The surface this nanobody covers on its target, an acylphosphatase from Alphaproteobacteria, spans neighbouring strands and one side of a helix, mixing hydrophobic side chains with charged ones.

Target sequence: MSDQTTAMIVNVTGRVQGVGFRAWTKSEAEARGLSGWVRNEPDGSVSALIEGPGAQVATMLKALEKGPRAARVKDVRAIAGAETETPGFRVLEEG

Starting nanobody: EVQLVESGGGLVQPGGSLTLSCAASGFTFSKAVFAWYRQAPGKKRELVAGIDTRSPPRYMDSVKGRFTISRDNAKNSVYLQMNSLRAEDTAVYYCAAFEVEGDTLLLYWGQGTLVTVSS

Here is the predicted structure of the unmutated complex.
């Protein structure tokens, strides 16, 4: 049970594909108990759904601003997202 | 104290239009991200439209071309213009705001406004 569940759709731009970003995102989300998914987009960005307690979603969004060591994040845009029905965090095939 | 107050809901016939308003106070409006959600009876709350500070608005496919989200920073208000309404648009509509406070992202909800689309 969570006190306050927040779901956000996130788009991350910069040098973010081919640098372990999706695997890193899954690991960070799982460490925070967050549900959702992450995938590469055809335009070179990474998209994610991040869902869970609001405080953990906030720290996840802040972590995405930095990304893994090899990444060079230019921008993180977040907008409200639809809650998922599936617990857990998944790496999806490219869109 | 943060407050989001929705208004503009009501009974409307199919094909009609309504404008929903969300008056916000208690935080820095110009830096916040806003969204409209709706919840129909017996269904989960679903995202309708979202607006941030920089990007074009985002819409769910089922409302795209019919609904327009906008914001007026001078009036601390967010709007949802709903055109070509259909029975399936019947729901309670909620305004939501996302505010960054230091290292925390806070989510605020309004109390909702009922939209009924019926003959």
């Amino acid at each position: 049970m969570s006190d306050q569940t927040t779901a956000m759709i996130v788009n991350v731009t910069g040098r973010v594909q081919g640098v372990g970003f999706r695997a890193w995102t899954k690991s960070e989300a799982e460490a925070r108990g967050l549900s959702g998914w992450v995938r590469n987009e055809p335009d070179g960005s990474v998209s994610a759904l991040i869902e869970g307690p609001g405080a953990q979603v906030a720290t996840m969004l802040k972590a995405l601003e930095k990304g893994p060591r090899a990444a060079r994040v230019k921008d993180v845009r977040a907008i409200a997202g639809a809650e998922t029905e599936t617990p857990g965090f998944r790496v999806l095939e490219e869109g | 104290e943060v407050q989001l107050v929705e208004s503009g809901g009501g009974l409307v016939q199919p094909g009609g239009s309504l404008t929903l308003s969300c008056a916000a106070s208690g935080f820095t409006f110009s830096k916040a991200v806003f969204a409209w959600y709706r919840q129909a009876p017996g269904k989960k709350r679903e995202l309708v439209a979202g607006i941030d500070t920089r990007s074009p608005p985002r819409y769910m496919d089922s409302v795209k071309g019919r609904f327009t989200i906008s914001r007026d920073n001078a009036k601390n208000s967010v709007y949802l213009q709903m055109n070509s309404l259909r029975a399936e648009d019947t729901a309670v509509y909620y305004c939501a705001a996302f505010e960054v406070e230091g290292d925390t992202l806070l989510l605020y909800w309004g109390q909702g406004t009922l939209v009924t689309v019926s003959s």

Nothing here is measured: structures and binding outcomes are all computed. Numbering is sequential along each chain, without an antibody scheme. Target residues are always marked as such; the rest are the binder's. Each mutant is made from the incumbent, the best design so far, and its changes carry forward only if it takes over.

## Mutant 1: V33Y

In CDR1, V33 grazes target A78 and I79. Is predicted binding stronger or weaker with V33Y?

Result: Much weaker. No reliable pose emerges, perhaps because tyrosine is too bulky to fit against this strand.

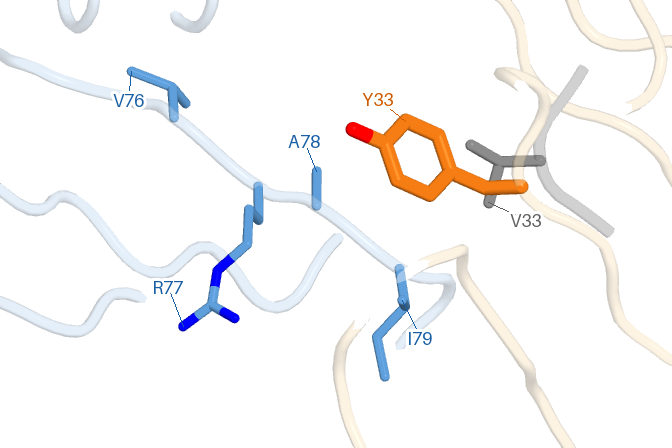
V33Y near target V76, R77, A78 and I79, with the old side chain gray, the new orange and target residues blue. Here and below, any dashes link polar atoms that lie close in one sampled model; the text counts only contacts that most of the models share.

## Mutant 2: S55W, F98L, L107Y

CDR2's S55 brushes target R77. In CDR3, F98 rests against target T6, M8 and A80, and L107's backbone hydrogen-bonds to target Q4. True or false: these changes hardly affect binding?

Result: False; predicted binding deteriorates. The binder cannot be placed confidently, and no single change can be blamed.

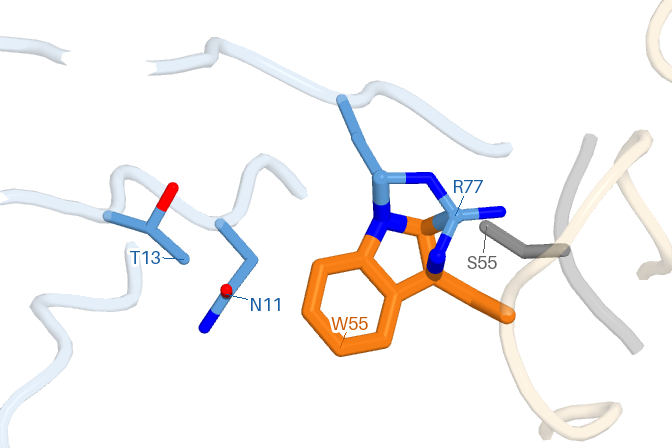
S55W near target N11, T13 and R77.

## Mutant 3: D52Q, F98W, L105F

CDR2's D52 skims target R77 and A78. F98 and its CDR3 neighbour L105 share target M8, with L105 also meeting target A58. Does this trio strengthen, weaken or preserve binding?

Result: Weakens it greatly, by this estimate. There is no dependable pose; two enlarged side chains may crowd one patch.

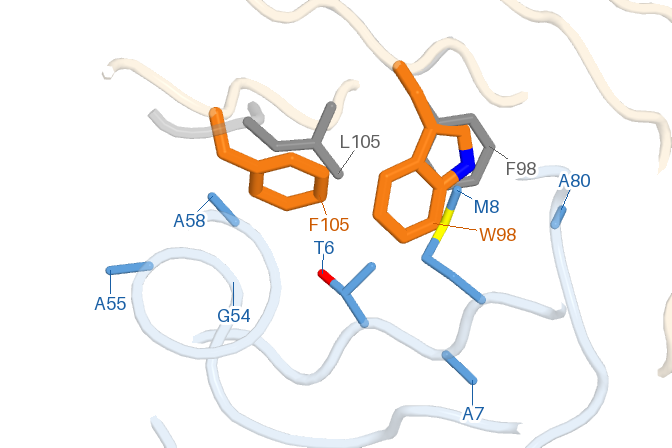
L105F and F98W, laid onto the earlier pose, near target T6, M8, A58 and A80.

## Mutant 4: L107Q

L107 holds target Q4 through its backbone. Where does L107Q stand against the incumbent?

Result: Level in predicted binding. Glutamine hydrogen-bonds to target T6, plausibly just trading one bond for another.

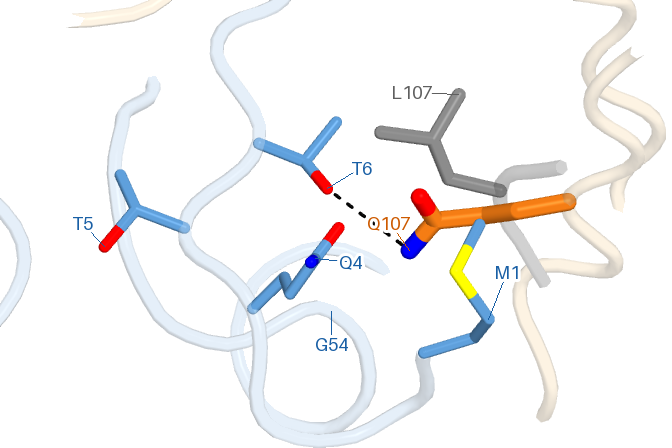
L107Q near target Q4, T5 and T6.

## Mutant 5: L105F

L105 nestles between target M8 on a strand and target A58 on the helix. Which way does L105F alone shift affinity?

Result: Sharply downward, in the prediction. No convincing pose remains, suggesting that this space takes a leucine but not a rigid ring.

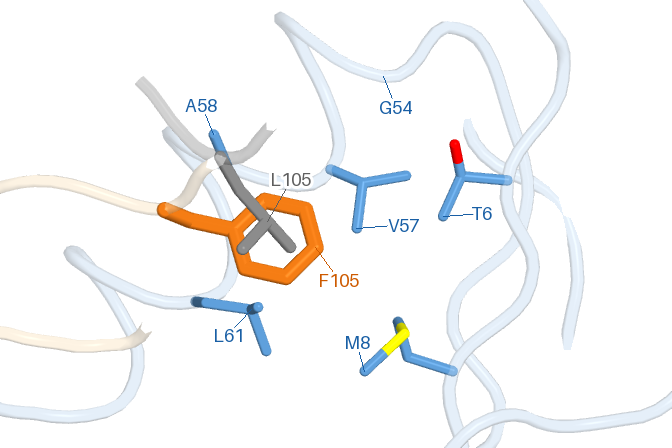
L105F near target M8, V57, A58 and L61.

## Mutant 6: P57T

P57, in CDR2, has no lasting target contact. Is P57T likely to make the binder stickier?

Result: Yes, predicted to be far stickier, and it becomes the incumbent. T57 only grazes target I79, but D52 gains a salt bridge to target R77 and packing against target I79. Threonine probably lets the loop position D52 better.

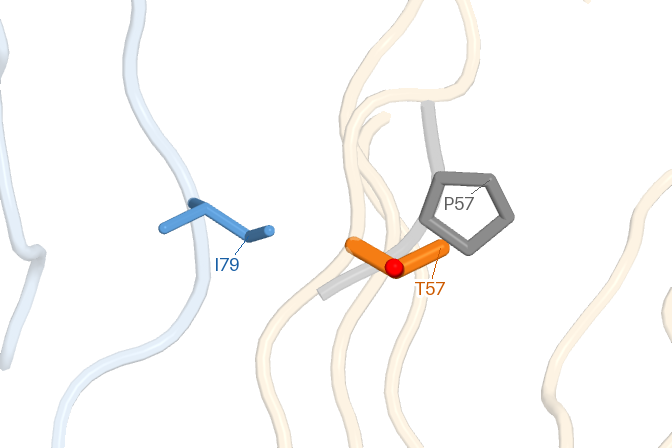
P57T near target I79.

## Mutant 7: I51L, D52E, T57I

In CDR2, I51 and T57 brush target I79, while D52 leans on it and pairs with target R77. Is binding stronger or weaker after these changes?

Result: Much weaker, as modelled, with no trustworthy pose. Keeping the negative charge is not enough, though the three effects cannot be separated.

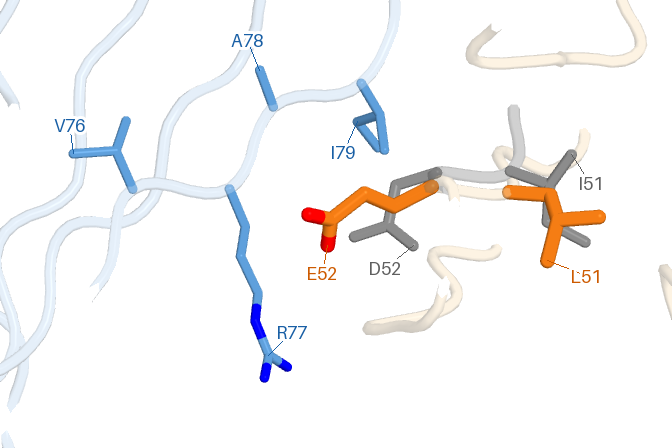
D52E and I51L near target R77, A78 and I79.

## Mutant 8: L107Q

With T57 in place, L107 only skims target Q4 and T6. True or false: L107Q alters predicted binding very little?

Result: True. Q107 hydrogen-bonds to target T6 and D103 reaches target T59, but F98 leaves target M8. Gains and losses may cancel.

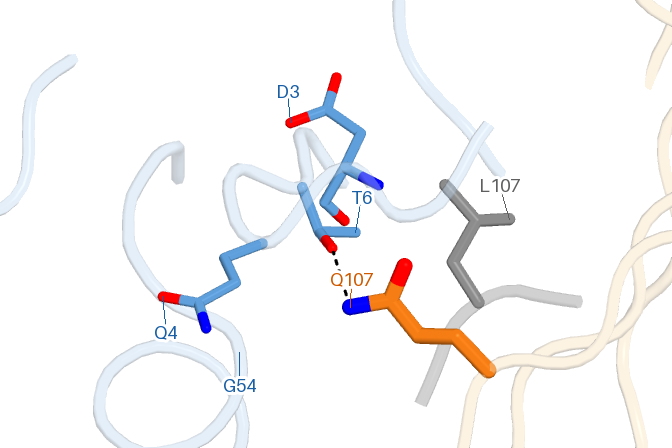
L107Q near target D3, Q4 and T6.

## Mutant 9: R58L

CDR2's R58 lies against target I9 and I79. What is your best estimate: does R58L strengthen, weaken or preserve binding?

Result: Weakens it severely, the prediction says, leaving no reliable pose. Although these partners are hydrophobic, leucine may lack the reach of arginine's long chain.

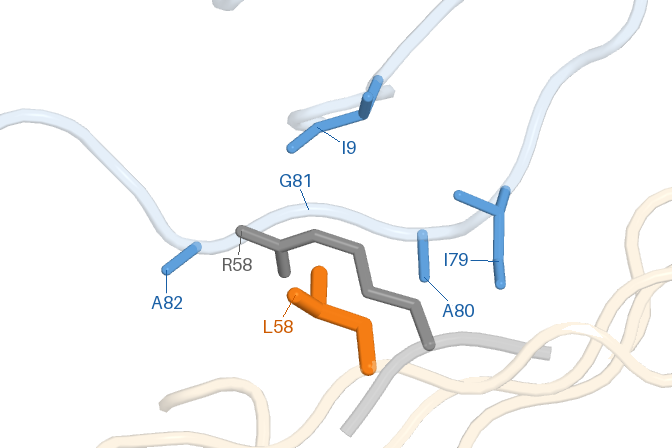
R58L near target I9 and I79.

## Mutant 10: R54E, T57P, V100L

CDR2's R54 forms a salt bridge with target D75 while lying against like-charged target R77. T57 grazes target I79, and CDR3's V100 has no steady partner. Where does this mutant stand?

Result: Far behind the incumbent in computed binding. E54 pairs with target R77 and L100 meets target A58, but D52 loses its hold on target R77 and I79. Restoring proline may undo the loop's arrangement, and E54 may compete with D52.

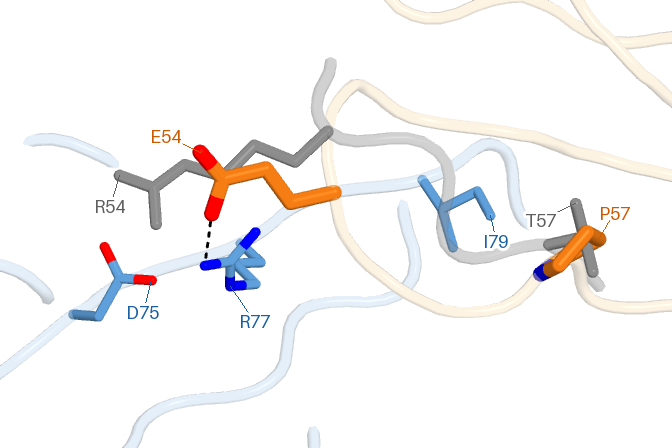
R54E and T57P near target D75, R77 and I79.

## Mutant 11: L106F

CDR3's L106 lightly touches target M1. In which direction does L106F move affinity?

Result: Upward, as predicted affinity goes, giving a new incumbent. F106 has no persistent target contact, although P56 now rests on target R77. The contacts do not readily explain the gain.

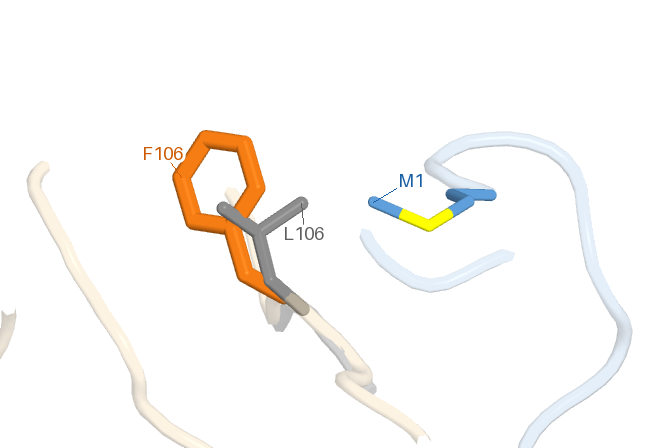
L106F near target M1.

## Mutant 12: L107Q

Next to F106, L107 now presses against target Q4. Does L107Q make this binder stickier?

Result: No, it is expected to be less sticky. Q107 hydrogen-bonds to target T6 and L105 meets target V57, but T104 loses its packing and hydrogen bond with target A55, which may cost more.

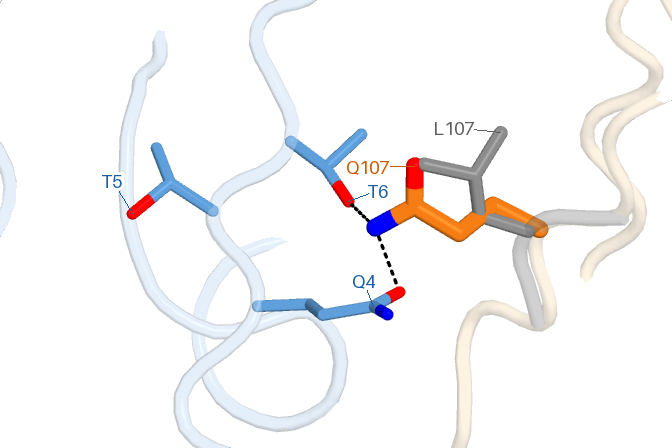
L107Q near target Q4, T5 and T6.

## Mutant 13: D52S

D52 pairs with target R77 and sits against target I79. Stronger or weaker with D52S?

Result: Far weaker, by computation. Serine keeps the packing but cannot form the salt bridge; R54 also slips off target R77, and T104 loses its hydrogen bond to target A55. Aspartate's charge appears central.

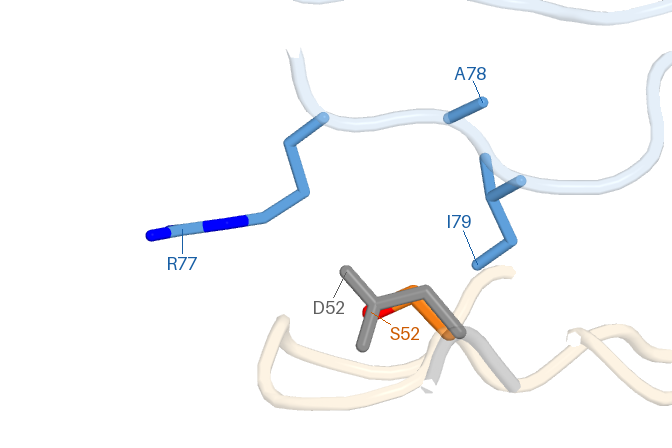
D52S near target R77, A78 and I79.

## Mutant 14: P56G, E101I, L107Q

CDR2's P56 rests on target R77, CDR3's E101 has no regular partner, and L107 contacts target Q4. True or false: together, these changes make little difference?

Result: False; predicted binding improves, and all three enter the incumbent. Q107 hydrogen-bonds to target T6 and the backbone of target T5. G56 brushes target R77 and I79, while I101 stays unengaged. V100 gains target A58, and F98 loses target M8 and A80. Since L107Q alone hurts the same parent, its companions presumably matter, but neither can be singled out.

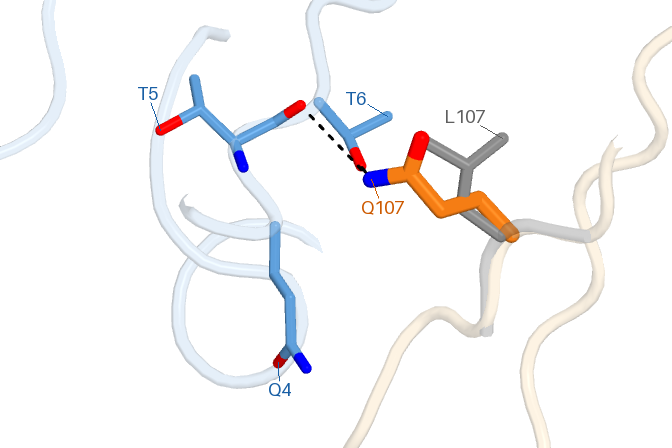
L107Q near target Q4, T5 and T6.

## Mutant 15: T104Q

CDR3's T104 now only skims target G54, A55 and A58. Would you expect T104Q to strengthen, weaken or preserve binding?

Result: Preserves it, by this estimate. Q104 hydrogen-bonds and packs with target S2. L105 gains target V57 but gives up target M8 and a backbone bond to target G54, apparently an even exchange.

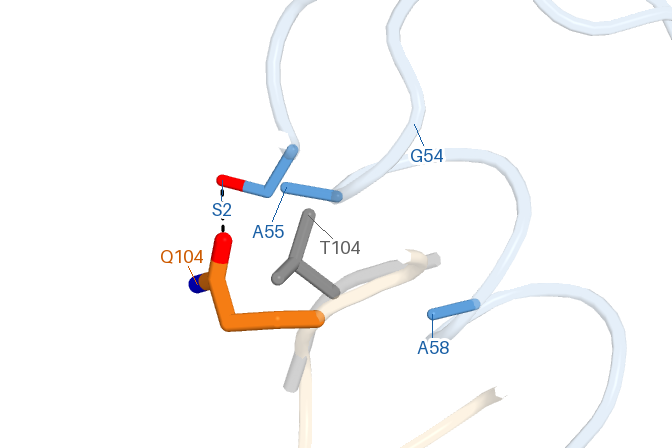
T104Q near target S2, G54, A55 and A58.

## Mutant 16: I51Y

I51 makes only glancing contact with target I79. Where does I51Y stand against the incumbent?

Result: Far behind in predicted binding. Tyrosine merely brushes target A78 and I79, yet the pose shifts. Framework Y37 replaces L47 on target A80 and G81, and V33 loses target I79. The larger ring probably disturbs how the binder seats.

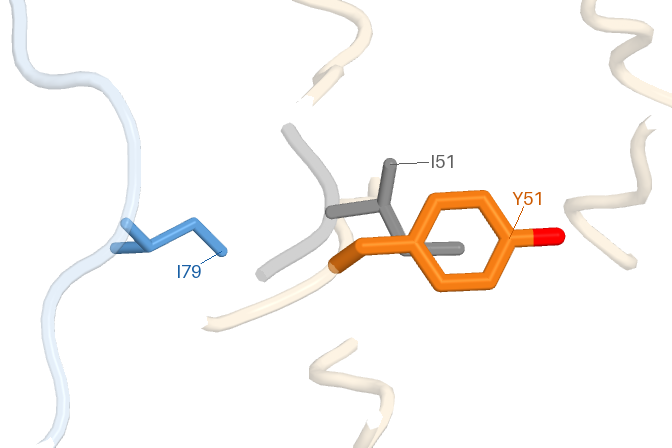
I51Y near target I79.

## Mutant 17: I51Q

Take the same I51, just reaching target I79. Which way does I51Q push affinity?

Result: Downward, as modelled. Glutamine still grazes target I79, while V33 gains target M8 and V100 loses target A58. Isoleucine may serve mainly to support the binder's own shape.

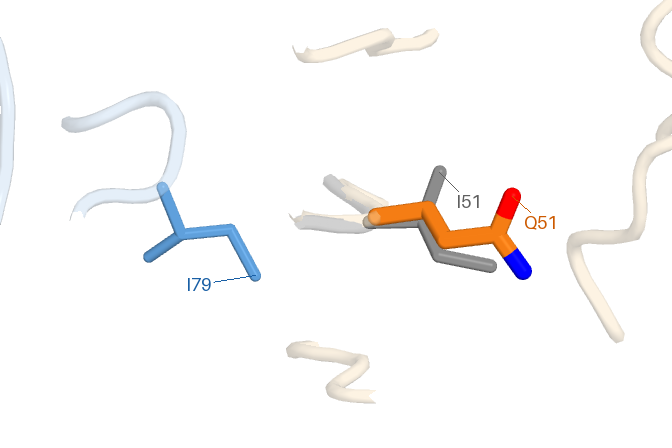
I51Q near target I79.

## Mutant 18: F98P

F98 now packs only against target T6. Is F98P likely to be stickier?

Result: No, it is predicted to be less sticky. Proline meets target M8, but V33 loses target I79, V100 loses target A58, and G102's backbone bond to target K62 disappears. Such scattered losses suggest a reshaped CDR3.

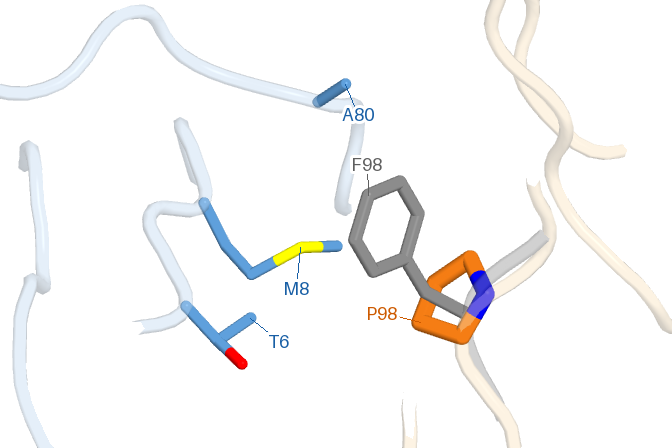
F98P near target T6, M8 and A80.

## Mutant 19: V100I

V100 sits against target A58 on the helix. Which word fits binding with V100I, stronger or weaker?

Result: Neither; the predictions are about equal. Isoleucine keeps the same contact, so its extra carbon seems to add nothing.

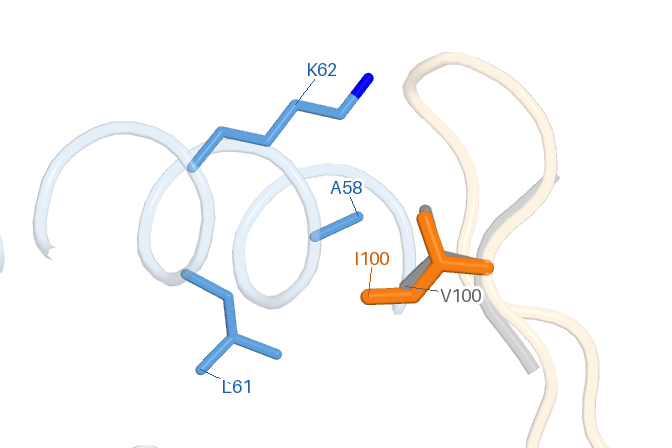
V100I near target A58, L61 and K62.

## What this target wants

The overall best is mutant 14, carrying P56G, P57T, E101I, L106F and L107Q. It is predicted to bind far better than the start, with a confidently modelled interface.

Final nanobody: EVQLVESGGGLVQPGGSLTLSCAASGFTFSKAVFAWYRQAPGKKRELVAGIDTRSGTRYMDSVKGRFTISRDNAKNSVYLQMNSLRAEDTAVYYCAAFEVIGDTLFQYWGQGTLVTVSS

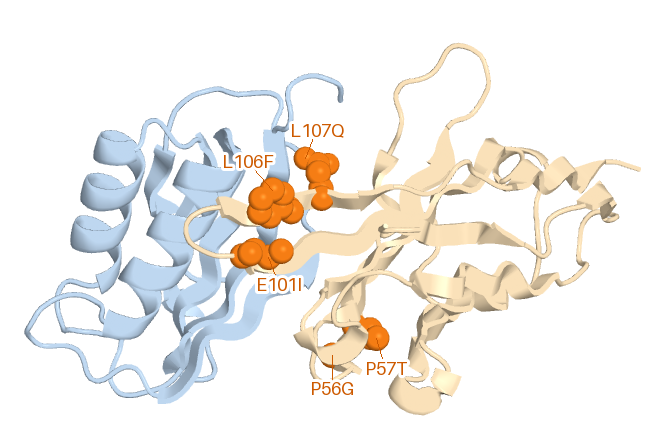
The final complex, with the target pale blue, the binder pale orange and side chains that differ from the start as orange spheres.

Along the target's strands, the predictions favor aspartate at binder position 52 facing target R77, and arginine at 54 facing target D75. They favor a long R58 across target I9 and I79, and a compact V33 on target I79, with framework L47 covering target A80 to A82. T57, I51 and F106 are preferred despite little or no contact, probably for shaping the loops.

In CDR3, they favor leucine at 105 between strand and helix, phenylalanine at 98 on target T6, and valine or isoleucine at 100 on target A58. D103 and the backbone of G102 hold target K62. Q107 supplies hydrogen bonds, but features in a predicted gain only alongside P56G and E101I.

They disfavor aromatic bulk at binder positions 33, 51 and 105, proline at 57 or 98, glutamine at 51, leucine at 58, and loss of the charge at 52. Judge any new contact together with what the rest of the interface gives up.